Editing a nanobody against methionine--tRNA ligase

A histidine, the second-to-last residue of the target, marks this site: its backbone forms a hydrogen bond with the backbone of the starting nanobody. Around it lie valines and several acidic side chains. The target is methionine--tRNA ligase from Lactobacillales, and the sequence shown may be just one domain of it.

Target sequence: MTFEEILPGLKAKKKYVRTGWGGAENYIQLFDSIEQNGVTLDVTPYFLINVSGEGEGFSMWSPTPCDVLANDWVEVHD

Starting nanobody (VHH, 122 residues): QVQLQESGGGLVQPGGSLRLSCAASGFTVSENFVSWVRQAPGEGREWVSSISPKRGLIYYADSVKGRFTIARDNVKNTLYLLMDSLKSDDTAVYYCAKAEGKTFYVEEFNYWGQGTQVTVSS

The predicted pose of the binder on its target:
């Protein structure tokens, strides 16, 4: 899939990865809220990337021009 | 010694279903990135589906999404591919495969089974 084709799914909080990422990248996902002390707070939408390694974690992610133009996006399922 | 052996292939009518099995030895399926790959007659190898170690994140090629299901059985140390709504374009030899690490690129896979033939009659 292209980035244009996955964007509706990202807005629905679905997870996606590029098949060209051969490293520790598991998926990207859109976030627009955080939880603090049991309260959900809305935030300006942003992407995080989930990464494996010595520990599993999330980092801020922004698409490069190559990511925006890529056609190797696939949906990730739990 | 890593070994992979596929089974469950056969002749099926369009719209039919089939379950492929991949018996693994020499490694634990649930602790490895393991994949299904297919090769249609006269074509190159095409990545089909993968499952990640432990938490089991699942990936499908666009050509099979919504029709195929990957699964694993940790007790039997076996990888499965459940194929529904089969089409003539799905006719291929199906392999299970892995590399030392994560990859979707078939040229990077180091370990392959012998393959099992799936034929979808027109």
């Amino acid at each position: 899939m292209t980035f244009e084709e996955i964007l509706p799914g990202l807005k629905a909080k679905k997870k996606y990865v590029r098949t060209g990422w051969g490293g520790a990248e598991n998926y990207i996902q859109l976030f627009d809220s955080i939880e603090q002390n049991g309260v959900t707070l809305d935030v300006t939408p942003y992407f995080l990337i989930n990464v494996s390694g010595e520990g599993e974690g999330f980092s801020m992610w922004s698409p490069t021009p190559c990511d925006v133009l890529a056609n190797d996006w696939v949906e990730v399922h739990d | 010694q890593v070994q992979l052996q596929e089974s469950g292939g056969g002749l099926v009518q369009p719209g039919g279903s089939l379950r492929l099995s991949c018996a693994a030895s020499g490694f634990t399926v649930s602790e490895n990135f393991v994949s299904w790959v297919r090769q249609a007659p006269g074509e190159g190898r095409e990545w089909v589906s993968s499952i990640s170690p432990k938490r089991g994140l699942i990936y499908y090629a666009d050509s099979v999404k919504g029709r195929f299901t990957i699964a694993r059985d940790n007790v039997k140390n076996t990888l499965y591919l459940l194929m529904d709504s089969l089409k003539s374009d799905d006719t291929a030899v199906y392999y299970c495969a892995k590399a030392e690490g994560k990859t979707f690129y078939v040229e990077e896979f180091n370990y392959w089974g012998q393959g099992t033939q799936v034929t979808v009659s027109s």

All structures and binding changes here come from computer prediction, with nothing measured in a lab. Residues are numbered sequentially along each chain, without an antibody numbering scheme. Each step makes an edit to the parent sequence, the best design up to that point, and is judged against it.

1. The binder's L57, in CDR2, rests against target N26, Y27 and V76. Would L57->N disrupt binding to the target? Result: Yes, predicted binding is severely disrupted, and the edit is dropped. The variant has no reliable pose, so contacts cannot explain the loss. Asparagine may give up leucine's nonpolar contact without reaching a polar partner.

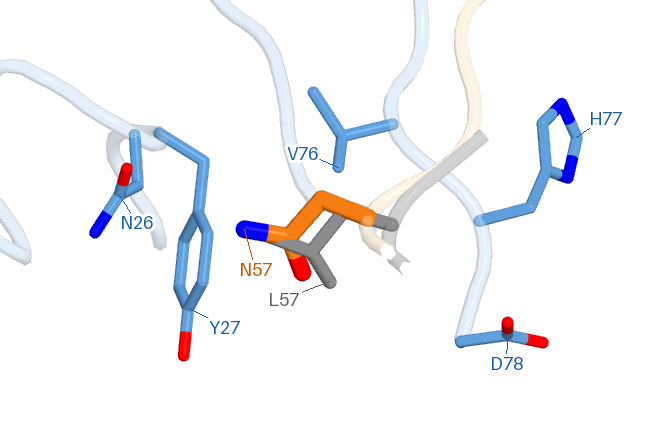
L57->N, with the old side chain in gray, the new one in orange, and target N26, Y27, V76, H77 and D78 in blue. Here and below, any dashes link polar atoms that lie close in one sampled model; the discussion ignores those that don't recur across predictions.

2. In CDR3, binder Y105 lies against target G20. If we introduced Y105->K, should we expect the binder to improve? Result: Yes, improvement is expected, and K105 enters the parent sequence. Lysine touches the same glycine, so the contacts leave the gain unexplained. A flexible chain may settle against this loop more easily than a bulky ring.

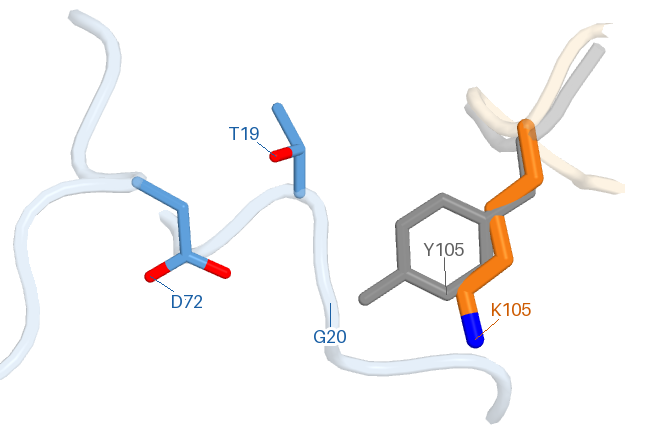
Y105->K beside target T19, G20 and D72.

3. The ring of binder Y59, in CDR2, sits against target V17 and V76. Would Y59->W strengthen how the binder grips the target? Result: No, the predicted grip is far weaker, and Y59 stays. The binder can no longer be placed with confidence. Tryptophan's double ring may be too large for the space beside the valines.

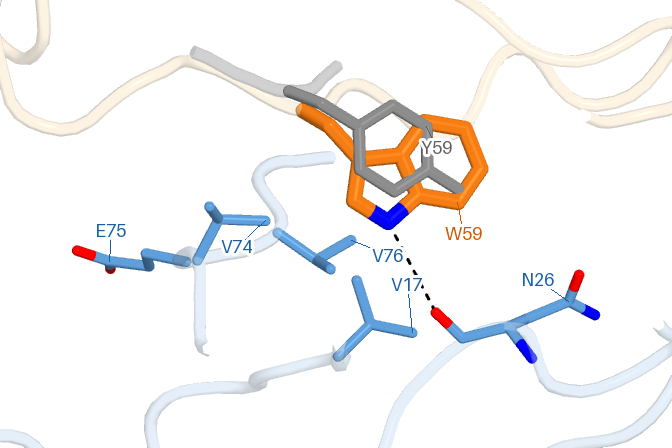
Y59->W with target V17, N26, V74, E75 and V76.

4. Binder L57 touches target N26, Y27 and V76. Would L57->I, which shifts the side chain's branch point, disrupt binding? Result: Yes, modelled binding suffers badly, and leucine remains. No dependable pose emerges. Since the two residues are about equally hydrophobic, shape is the likelier cause: a branch next to the backbone may fit poorly here.

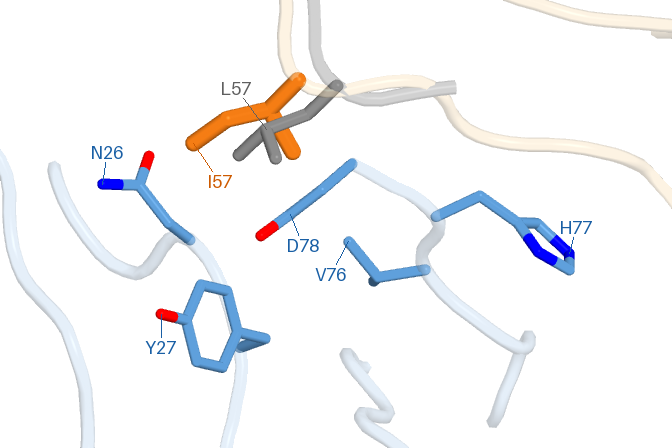
L57->I near target N26, Y27 and V76.

5. In the parent sequence, CDR2's R55 forms salt bridges with target E56 and D78 and a hydrogen bond to Y27, while lying near the target's positively charged K15. If we introduced R55->N, should we expect the binder to improve? Result: No, expect no meaningful change, so R55 is retained. Asparagine makes no lasting contact with the target. Arginine's bonds apparently add little overall, perhaps because repulsion from K15 and the cost of shedding water offset them.

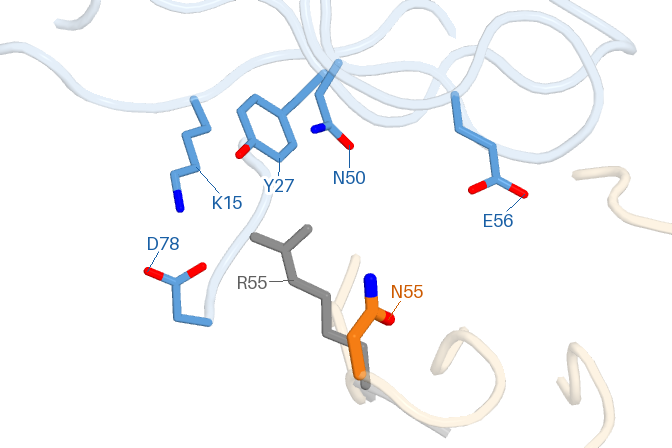
R55->N with target K15, Y27, N50, E56 and D78.

6. Binder F104, in CDR3, leans on target T19. Would F104->S strengthen the grip? Result: No, the computed grip weakens greatly, and the edit is discarded. No trustworthy arrangement of the complex is found. Small, polar serine probably cannot replace the broad nonpolar face that phenylalanine offers the threonine.

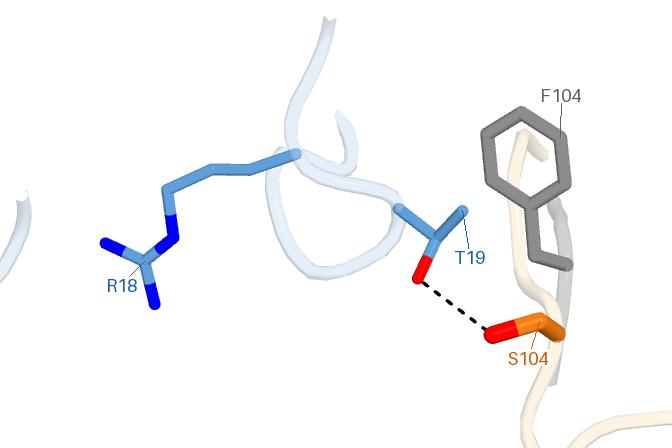
F104->S beside target R18 and T19.

7. Would F104->Y, which adds a hydroxyl to the binder ring touching target T19, disrupt binding? Result: Yes, predicted binding declines, and F104 stays. Tyrosine still meets T19, so the contacts do not show why. Its hydroxyl may be awkward to accommodate without a hydrogen-bond partner.

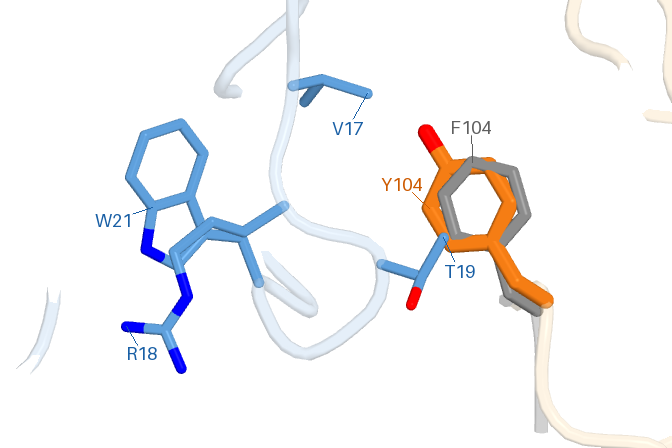
F104->Y with target V17, R18, T19 and W21.

8. Binder Y59 covers target V17 and V76. If we introduced Y59->R, should we expect improvement? Result: No, expect a steep decline, which leaves the parent sequence unchanged. The variant's position on the target is uncertain. A likely cause is that arginine removes the ring and brings a bulky charged group to valines that cannot compensate for its charge.

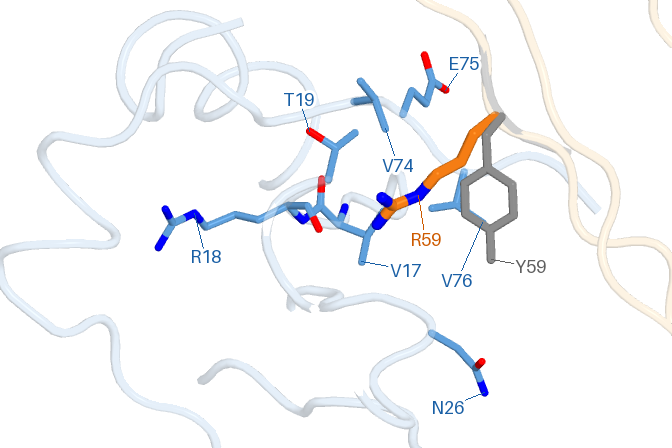
Y59->R, laid onto the parent sequence's pose, with target residues including V17, V74, E75 and V76.

9. Would L57->T, replacing the binder leucine that meets target N26, Y27 and V76, strengthen the grip? Result: No, the modelled grip is much weaker, and the edit is set aside. The pose is too uncertain to read contacts from. Threonine branches next to the backbone as isoleucine does, which supports the idea that this shape is unwelcome.

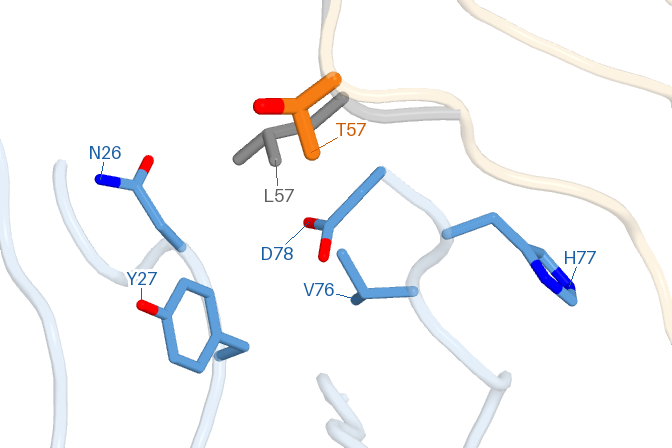
L57->T beside target N26, Y27 and V76.

10. Binder F104 presents its ring to target T19. Would F104->D disrupt binding? Result: Yes, a large loss of binding is predicted, and phenylalanine is kept. The nanobody finds no convincing placement. Aspartate presumably sacrifices the nonpolar contact, and its negative charge may also suit this acidic target poorly.

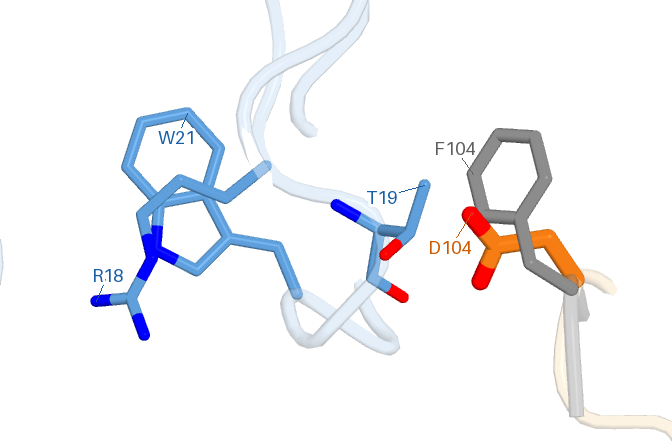
F104->D, laid onto the parent sequence's pose, with target R18, T19 and W21.

11. The side chain of binder L57 lies across target N26, Y27 and V76. If we removed it with L57->G, should we expect the binder to improve? Result: No, expect a decline, though a smaller one than with asparagine, isoleucine or threonine. L57 stays. Glycine only grazes target V76 and H77. Leaving the space empty seems to cost less than filling it with an ill-fitting side chain.

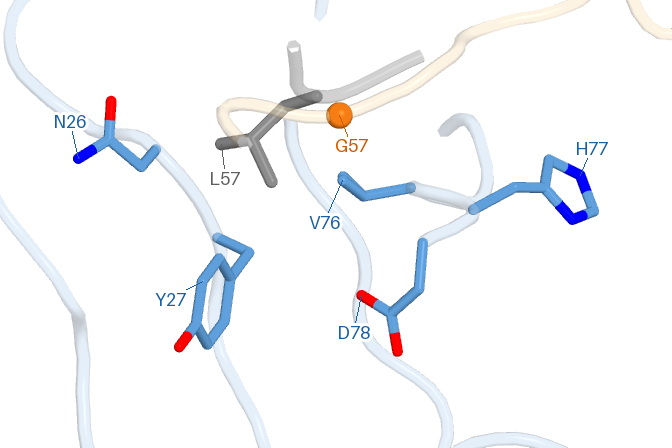
L57->G with target N26, Y27, V76 and H77.

12. Would F104->L, trading the binder's ring at target T19 for an aliphatic chain, strengthen the grip? Result: No, the predicted grip weakens, and the edit is not adopted. Leucine keeps the contact with T19. Like tyrosine, it costs less than serine or aspartate, suggesting that nonpolar bulk does part of the job and phenylalanine's exact shape adds to it.

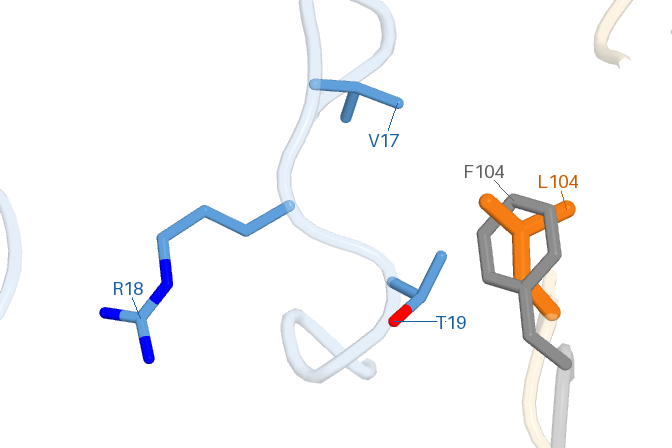
F104->L near target V17, R18 and T19.

13. Binder K105 rests on target G20. Would K105->L disrupt binding? Result: No, modelled binding looks undisturbed, and with no gain the parent sequence keeps K105. Leucine merely brushes target T19. Because an uncharged residue does about as well, the gain in step 2 may owe more to removing tyrosine than to adding a charge.

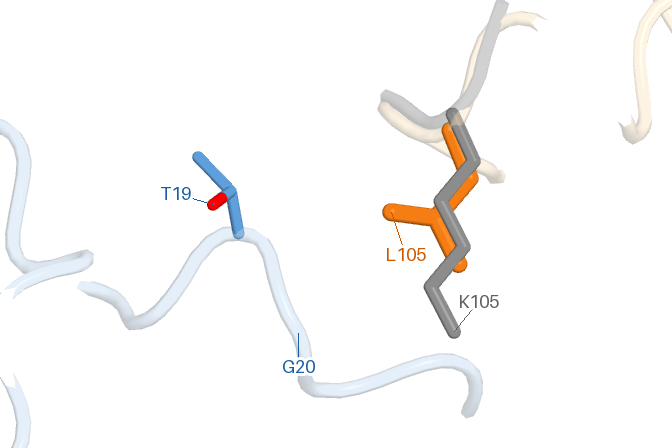
K105->L beside target T19 and G20.

14. Binder F104 sits against target T19. If we introduced F104->R, should we expect improvement? Result: No, expect a sharp decline, so F104 remains. No reliable complex is predicted. Arginine is large yet fares as poorly as serine and aspartate, so size without nonpolar character appears insufficient.

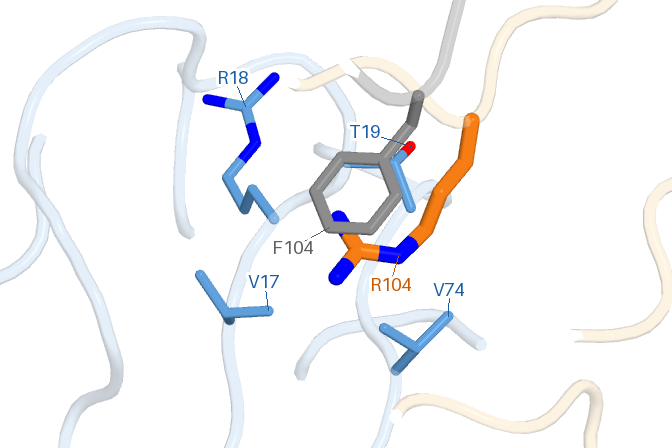
F104->R with target V17, R18, T19 and V74.

15. Binder L57 contacts target N26, Y27 and V76. Would L57->Q strengthen the grip? Result: Yes, it strengthens predicted binding, and Q57 joins the parent sequence. Glutamine gives up N26 and Y27, but stays against V76 and forms a hydrogen bond to target D78. It is one carbon longer than asparagine and unbranched near the backbone, which probably lets its stem lie on the valine while its amide reaches the acid.

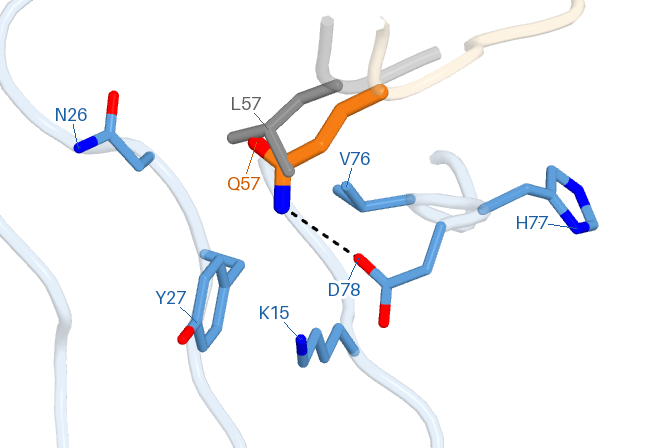
L57->Q with target N26, Y27, V76 and D78.

16. Binder I58, in CDR2, shares a backbone-to-backbone hydrogen bond with target H77. Would I58->K disrupt binding? Result: No, it enhances computed binding, and K58 is carried forward. Lysine keeps the same backbone bond, and no new contact accounts for the gain. Longer-range attraction to the target's acidic C-terminal end is one possibility.

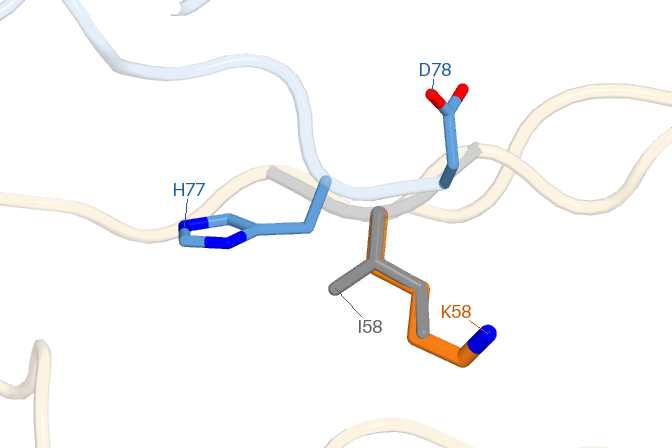
I58->K beside target H77 and D78.

17. Binder Q57 touches target V76 and hydrogen-bonds to D78. If we introduced Q57->M, should we expect the binder to improve? Result: No, expect a decline, so Q57 stays. Methionine lies against target N26, Y27 and V76 as leucine does, but the bond to D78 is gone. Elsewhere, binder K102 loses contact with target G23. The polar link seems worth more than the extra nonpolar contact.

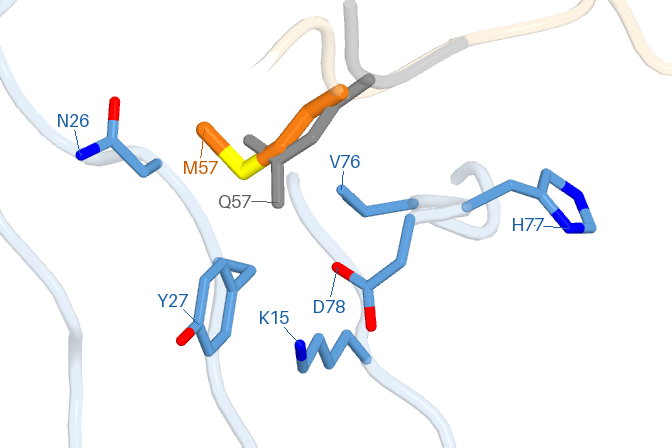
Q57->M with target N26, Y27, V76 and D78.

18. Binder G56, in CDR2, makes only glancing contact with target H77. Would G56->H strengthen the grip? Result: No, the modelled grip weakens, and glycine is retained. Histidine just skims target H77 and D78, which does not explain the loss. Glycine may allow a turn in the loop that a larger residue strains.

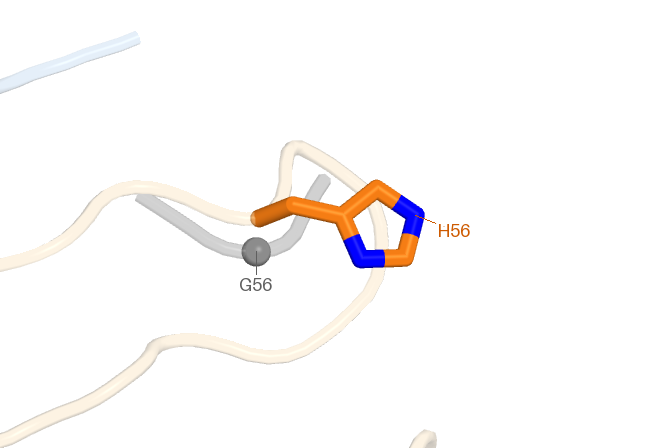
G56->H, with no target residue close enough to be drawn.

19. Binder Y59 lies against target V17 and V76. Would Y59->S disrupt binding? Result: Yes, predicted binding falls, and Y59 stays. Serine forms a hydrogen bond to the backbone of target E75, but this apparently does not repay the lost contact with the valines. The drop is milder than with tryptophan or arginine in an earlier parent sequence, perhaps because serine causes no crowding.

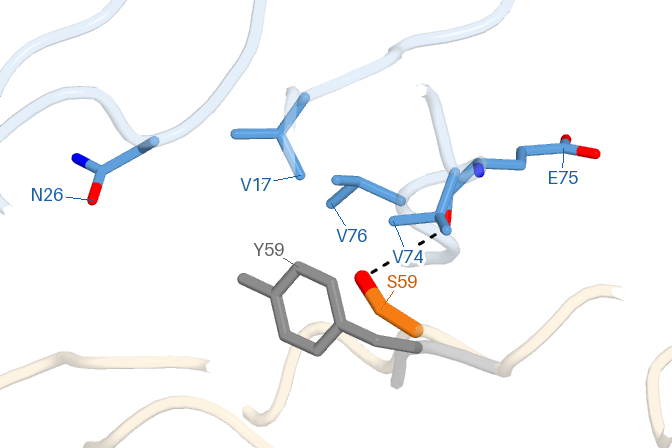
Y59->S with target V17, N26, V74, E75 and V76.

Which design comes out best overall? It carries Y105->K, L57->Q and I58->K. It is predicted to be far better than the starting nanobody, although confidence in its modelled interface is only moderate.

Final sequence: QVQLQESGGGLVQPGGSLRLSCAASGFTVSENFVSWVRQAPGEGREWVSSISPKRGQKYYADSVKGRFTIARDNVKNTLYLLMDSLKSDDTAVYYCAKAEGKTFKVEEFNYWGQGTQVTVSS

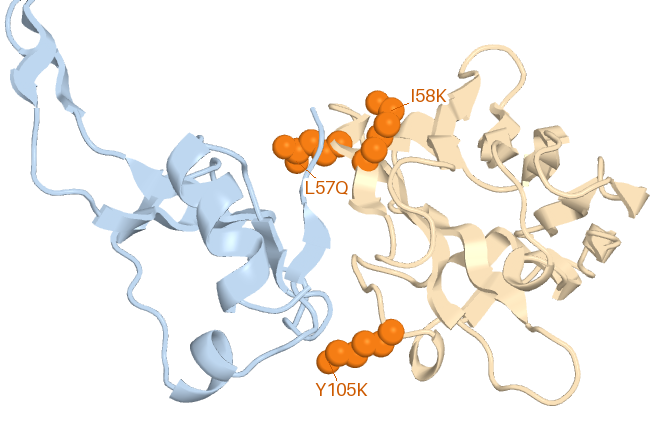
The whole final complex, with the target in pale blue, the binder in pale orange, and the side chains from L57->Q, I58->K and Y105->K as orange spheres.

What does this target want from a binder? The predictions favor an interface carried by binder positions 57, 59 and 104. At 57 they favor glutamine, which touches target V76 and reaches D78. At 59 they favor tyrosine over target V17 and V76, and at 104 phenylalanine, which in the final design meets target V17 and T19. Binder W47, Y60, D62 and K102 also touch the target, but no step tests them.

Around this core, the predictions prefer lysine to isoleucine at binder position 58, where the backbone pairs with target H77. At 105, lysine improves on tyrosine and leucine does about as well as lysine. At 55, asparagine is tolerated despite the loss of arginine's salt bridges.

The largest predicted losses, and so the binder edits most worth avoiding, come from asparagine, isoleucine or threonine at 57, tryptophan or arginine at 59, and small polar or charged residues at 104. Glycine or methionine at 57, serine at 59 and histidine in place of G56 are also disfavored, and even tyrosine or leucine at 104 is expected to weaken binding.